The target is the archaeal hydrogenase maturation peptidase HycI.

Target sequence: MKDLRSWFTGVKRAVIVGVGNPIRRDDNVGIEIVRRLRGKVPRFVLLIESETVPENFLQDIVEFKPTHTLVIDAAMMGLKAGEVRLLESEEIGGYSISTHSLPLRIFMEYIGKNTSSKVALLAIQPEDVRFGEGLTTRLAKVSREIADTLQRILSNKK

Starting minibinder sequence: VDFDEIFELAEKIKDKSQKEEFKELIKKAIEVVKKGDKKEDIDELEKMIKELKNKYEKGLDEIEYYLIRVVILFLKIKLLEIMQKN

The predicted pose of the binder on its target:
């Protein structure tokens, strides 16, 4: 069972970065989760829809001085579609050697070294990443469940 | 920083001419990252980032696209470090 609630223990300022490609079906799941959170989380939460270029928001994140930074992205992990893992930057290297993970790992490592923030990837196994818009039914359900869970965790009366 | 991993990605580029061009780009970026320390280096870094975005924005295959993103990321990180120190 994923321990997302305990990972947010002690949160004071959170950044949630949605990574995804809007024209690649389930590869957009991170963006859809962040979109669902809009207007539903306290002011101490910064929501970023980064699309495929999270590095463009690096300065904004550092200046926000988060205690917790969560990146949400689809990842091919060899799991059932819709399965979720919470991974730190060093664990990402264990799952992928592909070109897709290197920029994200560098991004996460920089944030961890240059802020006091904890940093993790919430990785979601996609079902379909072919060209096209819209999540699969399974990933749409998972995205709603994750957004609802994050909203409950982060709405801790602050 | 793991520059060896970045050069390994460049070795996967099929076209020999493009491969050598990207390896030289990576070497140049490393030099700029190592040398840049001062406010006057900000303009050079910003110019290099803009030129890379404009020149390689379209038409790249997957490996080339991610290499350009990595190079730009290193340059942006260096730019941020200079701005915070000065």
């Amino acid at each position: 069972m994923k321990d997302l609630r305990s990972w947010f223990t002690g949160v004071k300022r959170a950044v949630i970065v949605g990574v995804g490609n809007p024209i690649r079906r389930d590869d957009n799941v991170g963006i859809e989760i962040v979109r669902r959170l809009r207007g539903k989380v306290p002011r101490f939460v910064l929501l970023i829809e980064s699309e495929t270029v999270p590095e463009n928001f690096l300065q904004d994140i550092v200046e926000f001085k988060p205690t917790h930074t969560l990146v949400i992205d689809a990842a091919m992990m060899g799991l059932k579609a819709g399965e979720v893992r919470l991974l730190e930057s060093e664990e990402i290297g264990g799952y992928s050697i592909s070109t897709h993970s290197l920029p994200l790992r560098i991004f996460m490592e920089y944030i961890g070294k240059n802020t006091s923030s904890k940093v993790a990837l919430l990785a979601i196994q996609p079902e379909d990443v072919r060209f096209g818009e819209g999540l699969t039914t399974r990933l749409a359900k998972v995205s709603r469940e994750i957004a609802d869970t994050l909203q409950r965790i982060l709405s801790n009366k602050k | 920083v793991d520059f060896d991993e970045i050069f390994e990605l460049a070795e996967k580029i099929k076209d020999k001419s493009q491969k050598e061009e990207f390896k030289e780009l990576i070497k140049k970026a490393i030099e700029v990252v190592k040398k840049g320390d001062k406010k006057e280096d900000i303009d050079e870094l910003e110019k290099m980032i803009k030129e890379l975005k404009n020149k390689y924005e379209k038409g790249l295959d997957e490996i080339e696209y991610y290499l350009i993103r990595v190079v730009i990321l290193f340059l942006k990180i260096k730019l941020l470090e200079i701005m915070q120190k000065n």

All structures, and all verdicts on whether a replacement improves, impairs or maintains binding, are computed rather than measured.

## Step 1: Ile77→Trp

Binder Ile77, in helix 4, rests against target Tyr110. Replacing it with tryptophan is predicted to be harmless, but brings no gain and is not adopted into the parent sequence, the best design so far. The indole also reaches target Glu109 and Lys113, so there appears to be room here but little reward for filling it.

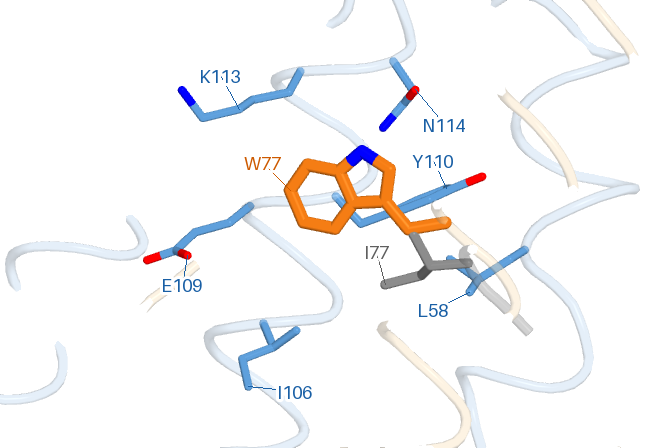
Ile77→Trp near target Glu109, Tyr110 and Lys113, with the old side chain gray, the new one orange and target residues blue. Here and below, any dashes link polar atoms that lie close in one sampled model; only those that persist from model to model count as bonds in the text.

## Step 2: Leu73→Gln

Leu73, on binder helix 4, contacts target Glu55, Pro103 and Ile106. The glutamine variant ranks lower and is dropped. It cannot be placed reliably on the target, but a polar amide probably suits the nonpolar proline and isoleucine poorly.

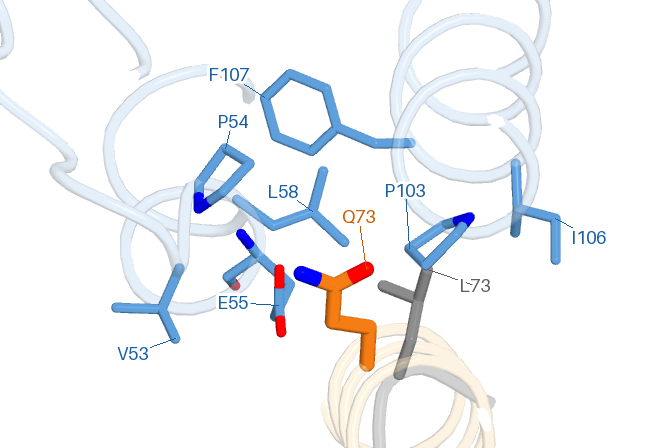
Leu73→Gln overlaid on the parent's pose, near target Glu55, Pro103 and Ile106.

## Step 3: Glu62→Ala and Phe74→Val

In binder helix 4, Glu62 touches and hydrogen-bonds to target His100, while Phe74 meets target Ile106. Together the replacements are predicted to weaken binding, and neither is kept. The bound arrangement is uncertain. Both side chains shrink and may lose their contacts, but their effects cannot be separated.

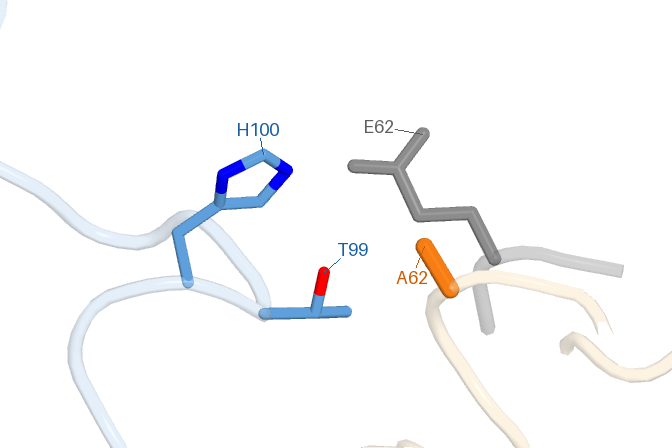
Glu62→Ala overlaid on the parent's pose, beside target Thr99 and His100.

## Step 4: Tyr66→Glu

Binder Tyr66, in helix 4, lies against target Thr99, His100 and Pro103, where a loop enters a helix. The variant is predicted to bind far more tightly and becomes the parent sequence. Glu66 still touches target Pro103 and gains a hydrogen bond to the backbone of target Leu102. Backbone NH groups at the start of a helix often lack partners, which likely makes a carboxylate a good match.

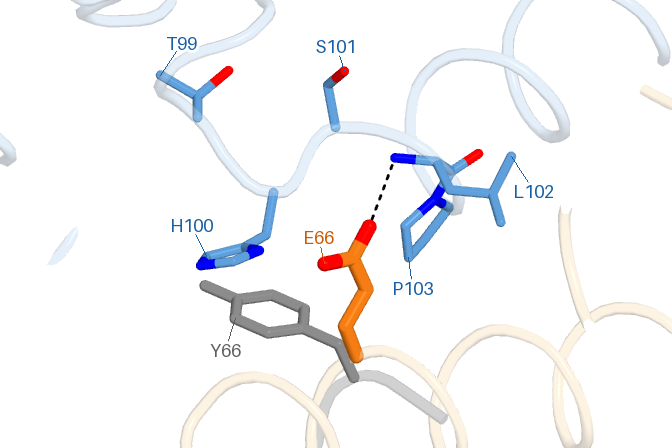
Tyr66→Glu beside target residues Thr99 through Pro103.

## Step 5: Glu66→Tyr and Val70→Asp

Binder Glu66 bonds to the target Leu102 backbone, and Val70, one turn along, contacts target Leu102, Pro103 and Ile106. The double replacement ranks far lower and is discarded. The binder sits differently, with Tyr66 hydrogen-bonded to target Asp27 and Asp70 against target His100 and Pro103. Losing the backbone bond and bringing a charge to a nonpolar patch may both contribute.

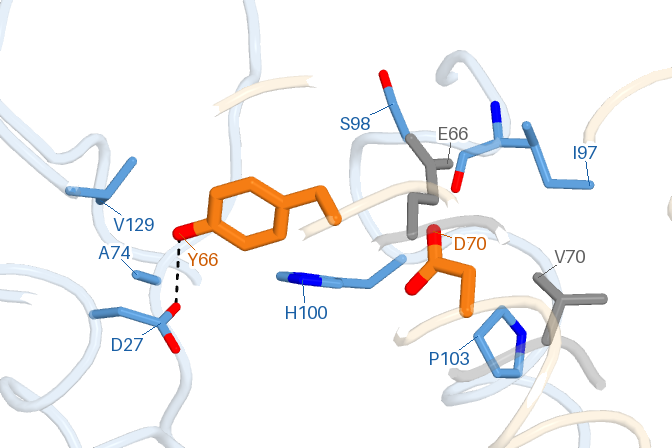
Glu66→Tyr and Val70→Asp near target Asp27, His100 and Pro103, with the parent overlaid on the variant's pose.

## Step 6: Val1→Asp and Glu5→Gly

The binder's N-terminal Val1 touches target Ile106 and bonds through its backbone to target Glu109. Glu5, in binder helix 1, contacts target Leu102 and forms a salt bridge with target Arg105. The pair is predicted to be very harmful and is rejected. No dependable complex emerges; possible causes include the lost nonpolar contact, the lost salt bridge and a helix loosened by glycine.

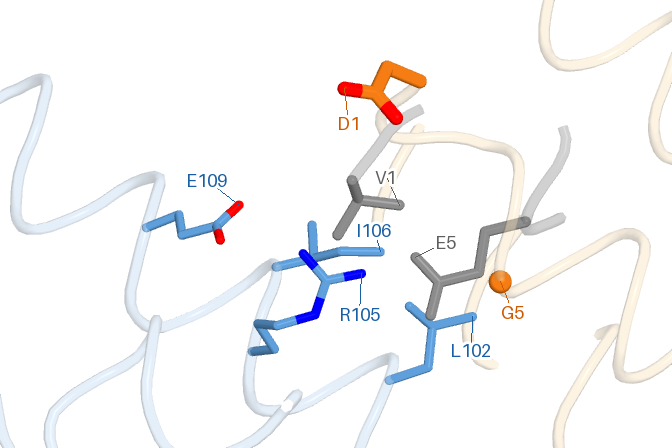
Val1→Asp and Glu5→Gly with target Leu102, Arg105, Ile106 and Glu109.

## Step 7: Val70→Pro

Binder Val70 sits within helix 4, against target Leu102, Pro103 and Ile106. Proline is predicted to weaken binding greatly, so valine stays. Of the three, Pro70 reaches only Pro103, and binder Glu66 loses its backbone hydrogen bond to the target. Binder Lys78 also nears the like-charged target Lys113. Proline probably distorts the helix, at a cost that new contacts from binder Ile77 and Gln84 do not offset.

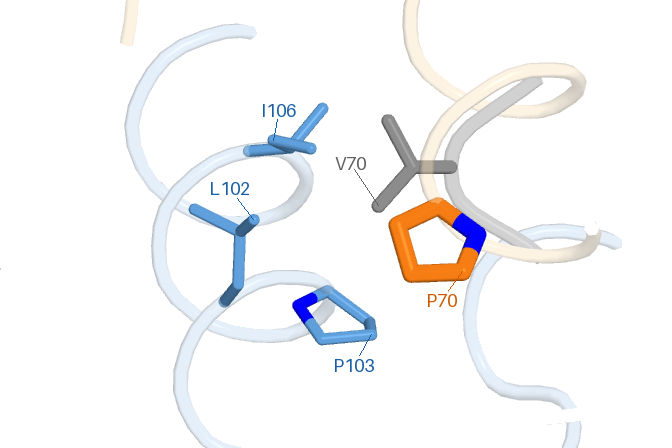
Val70→Pro facing target Leu102, Pro103 and Ile106.

## Step 8: Lys53→Arg and Ile63→Val

Lys53, in binder helix 3, only grazes target Asn56, and Ile63, in helix 4, has no persistent target contact. The variant ranks lower and is set aside. Arg53 gains a hydrogen bond to target Asn56, while Val63 remains out of contact. These contacts do not explain the decline.

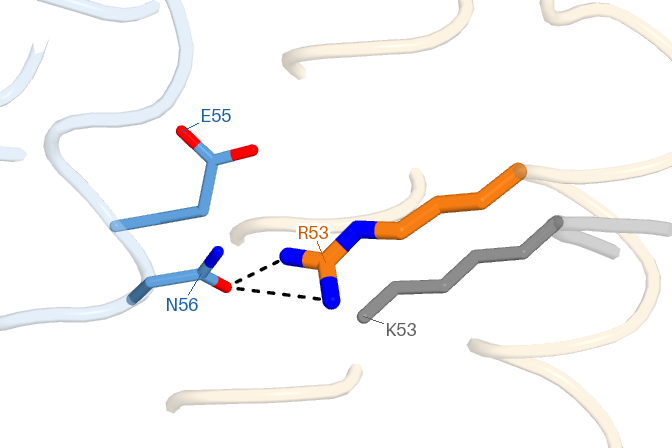
Lys53→Arg near target Glu55 and Asn56.

## Step 9: Glu62→Tyr

In the current parent sequence, binder Glu62 makes no lasting contact with the target. With tyrosine the design is predicted to bind more weakly, and it is not retained. The ring lies against target His100 and hydrogen-bonds to its backbone, so the contacts offer no clear reason for the loss.

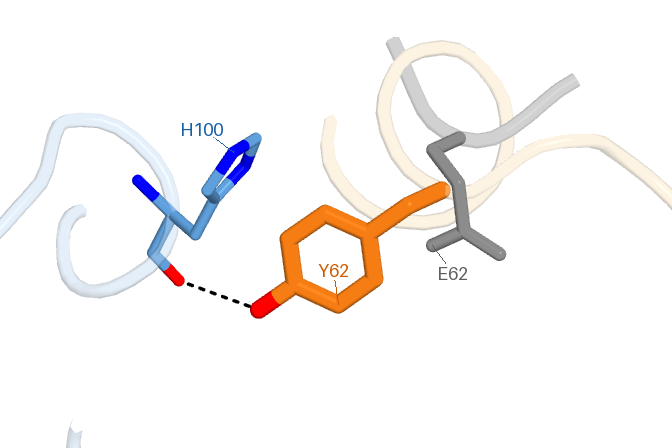
Glu62→Tyr beside target His100.

## Step 10: Glu5→Tyr

Binder Glu5 touches target Leu102 and pairs with target Arg105. Tyrosine ranks far lower, and the parent sequence stands. Although the variant has no trustworthy bound model, the result suggests that the salt bridge matters and a bulky neutral ring cannot substitute.

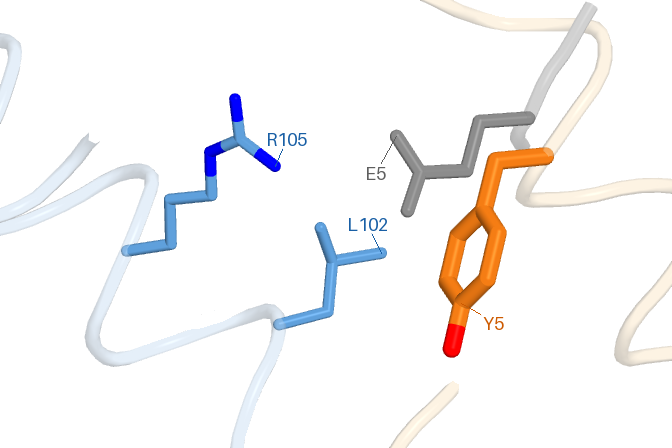
Glu5→Tyr with target Leu102 and Arg105.

## Step 11: Val1→Ser

Binder Val1 meets target Ile106 with its side chain and target Glu109 with its backbone. Serine leaves the ranking about level and is not adopted. Ser1 holds no stable contact, and binder Asp2 approaches the like-charged target Glu109. The terminal contacts seem dispensable in this parent sequence.

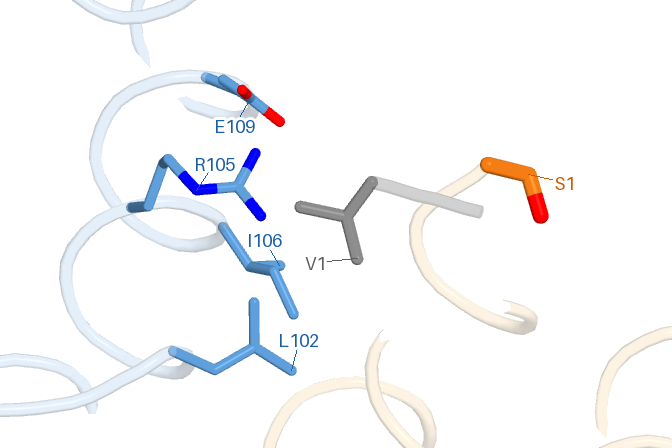
Val1→Ser near target Leu102, Arg105, Ile106 and Glu109.

## Step 12: Leu73→Val

Binder Leu73 now contacts target Glu55, Pro103, Ile106 and Phe107. Valine is predicted to strengthen binding and enters the parent sequence. It keeps all but the Phe107 contact, while binder Val1, Leu9 and Leu80 gain contacts with target Arg105, Leu102 and Tyr110, respectively. A smaller side chain that, unlike glutamine, remains nonpolar may let the surrounding interface settle closer.

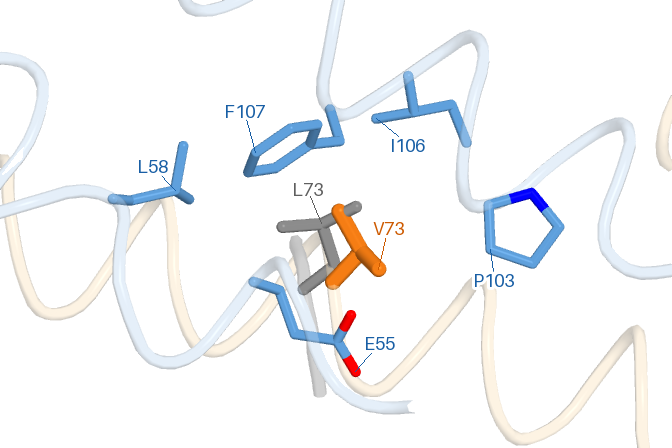
Leu73→Val among target Glu55, Pro103, Ile106 and Phe107.

## Step 13: Val1→Ser

In the new parent sequence, binder Val1 touches target Leu102, Arg105 and Ile106 and still bonds to target Glu109. This time serine is predicted to be very harmful, and valine is retained. Ser1 has no settled contact, binder Leu9 leaves target Leu102, and binder Val70 leaves target Ile106. The contrast with step 11 suggests that the fit obtained with Val73 depends more on the N-terminus.

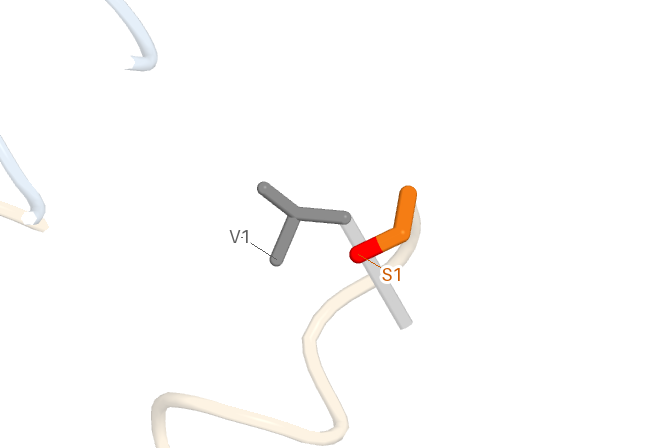
Val1→Ser with the parent overlaid on the variant's pose and no target residue within drawing range.

## Step 14: Leu80→Arg

Leu80, late in binder helix 4, lies against target Leu58, Gln59 and Tyr110. Arginine ranks lower and is not carried forward. It hydrogen-bonds to target Gln59 and Tyr110 and reaches target Val62, but gives up Leu58. The polar bonds probably fail to repay the lost hydrophobic packing.

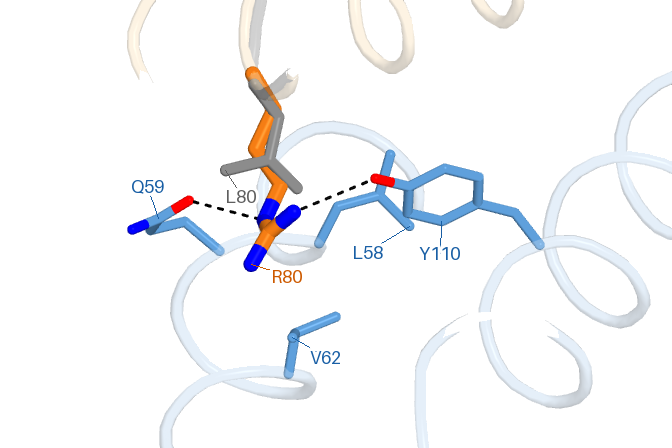
Leu80→Arg among target Leu58, Gln59, Val62 and Tyr110.

## Step 15: Glu62→Asp and Val70→Thr

Binder Glu62 just brushes target Ser98, while Val70 contacts target Leu102, Pro103 and Ile106. The combination is predicted to be helpful, and both replacements join the parent sequence. Asp62 rests against target His100, Thr70 only skims valine's three partners, and binder Leu9 loses target Leu102. The shorter acid may fit the histidine better, but neither replacement can be credited alone.

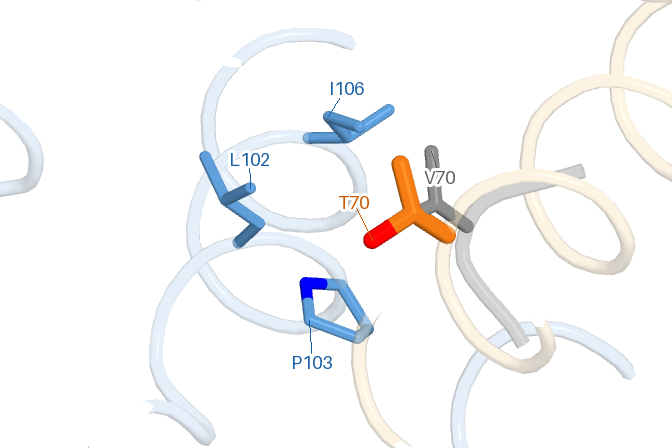
Val70→Thr facing target Leu102, Pro103 and Ile106.

## Step 16: Glu81→Asp

Binder Glu81, in helix 4, makes marginal contact with target Tyr110. Predicted binding is essentially unchanged with aspartate, so glutamate remains. Asp81 forms a hydrogen bond to that tyrosine, perhaps worth little because water competes for both partners.

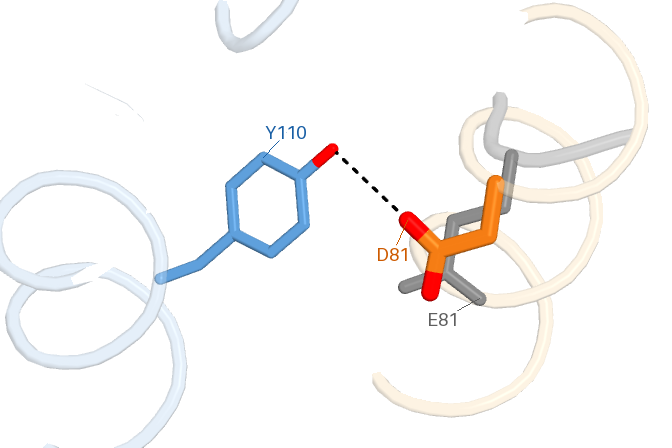
Glu81→Asp beside target Tyr110.

## Step 17: Glu66→Gln

Binder Glu66 now nestles against target Thr99, His100, Leu102 and Pro103, hydrogen-bonding to the backbone of target His100, Ser101 and Leu102. The glutamine variant is predicted to bind more weakly and is dropped. It keeps the packing but only the Leu102 bond. Since the side chains are similar in size, the advantage likely lies in the carboxylate's charge and two acceptor oxygens.

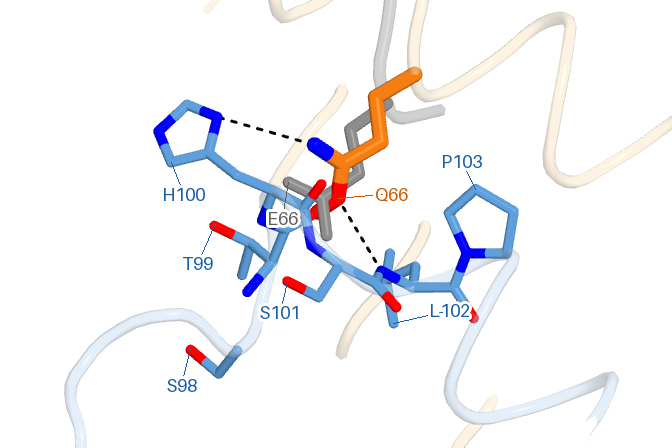
Glu66→Gln beside target residues Ser98 through Pro103.

## Final design and target preferences

The best design carries Glu62→Asp, Tyr66→Glu, Val70→Thr and Leu73→Val. It ranks far higher than the start, and its interface is modelled with confidence.

Final sequence: VDFDEIFELAEKIKDKSQKEEFKELIKKAIEVVKKGDKKEDIDELEKMIKELKNKYEKGLDDIEYELIRTVIVFLKIKLLEIMQKN

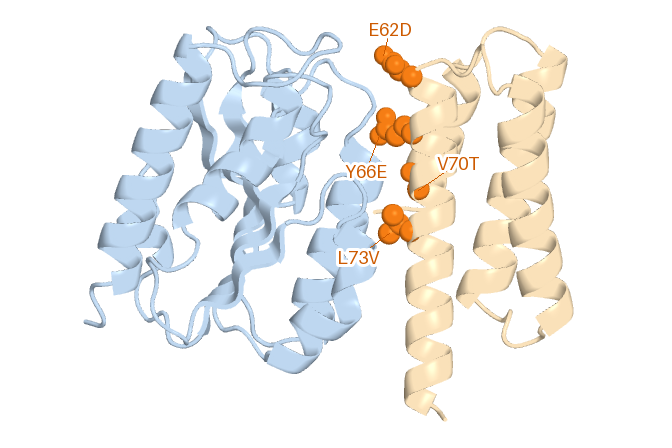
The final complex, with the target pale blue, the binder pale orange and side chains that differ from the start as orange spheres.

The predictions favor glutamate at binder position 66, facing the target backbone from His100 to Leu102, and a small nonpolar residue at 73, against target Pro103 and Ile106. They also favor binder Glu5 opposite target Arg105, leucine at 80 against target Leu58 and Tyr110, and, once Val73 is present, valine at position 1. Binder Asp62 and Thr70 are supported only as a pair.

Binder Arg69 forms a salt bridge with target Glu55, Lys76 bonds to target Asn56, and Phe74 covers target Ile106, although none is tested individually. Position 77 accepts isoleucine or tryptophan, and position 81 either acid.

The predictions disfavor proline at binder position 70, tyrosine at 5, 62 or 66, glutamine at 66 or 73, and arginine at 80. Extra hydrogen bonds at the interface's edge do not by themselves signal improvement, and a replacement tolerated in one parent sequence can be costly in the next.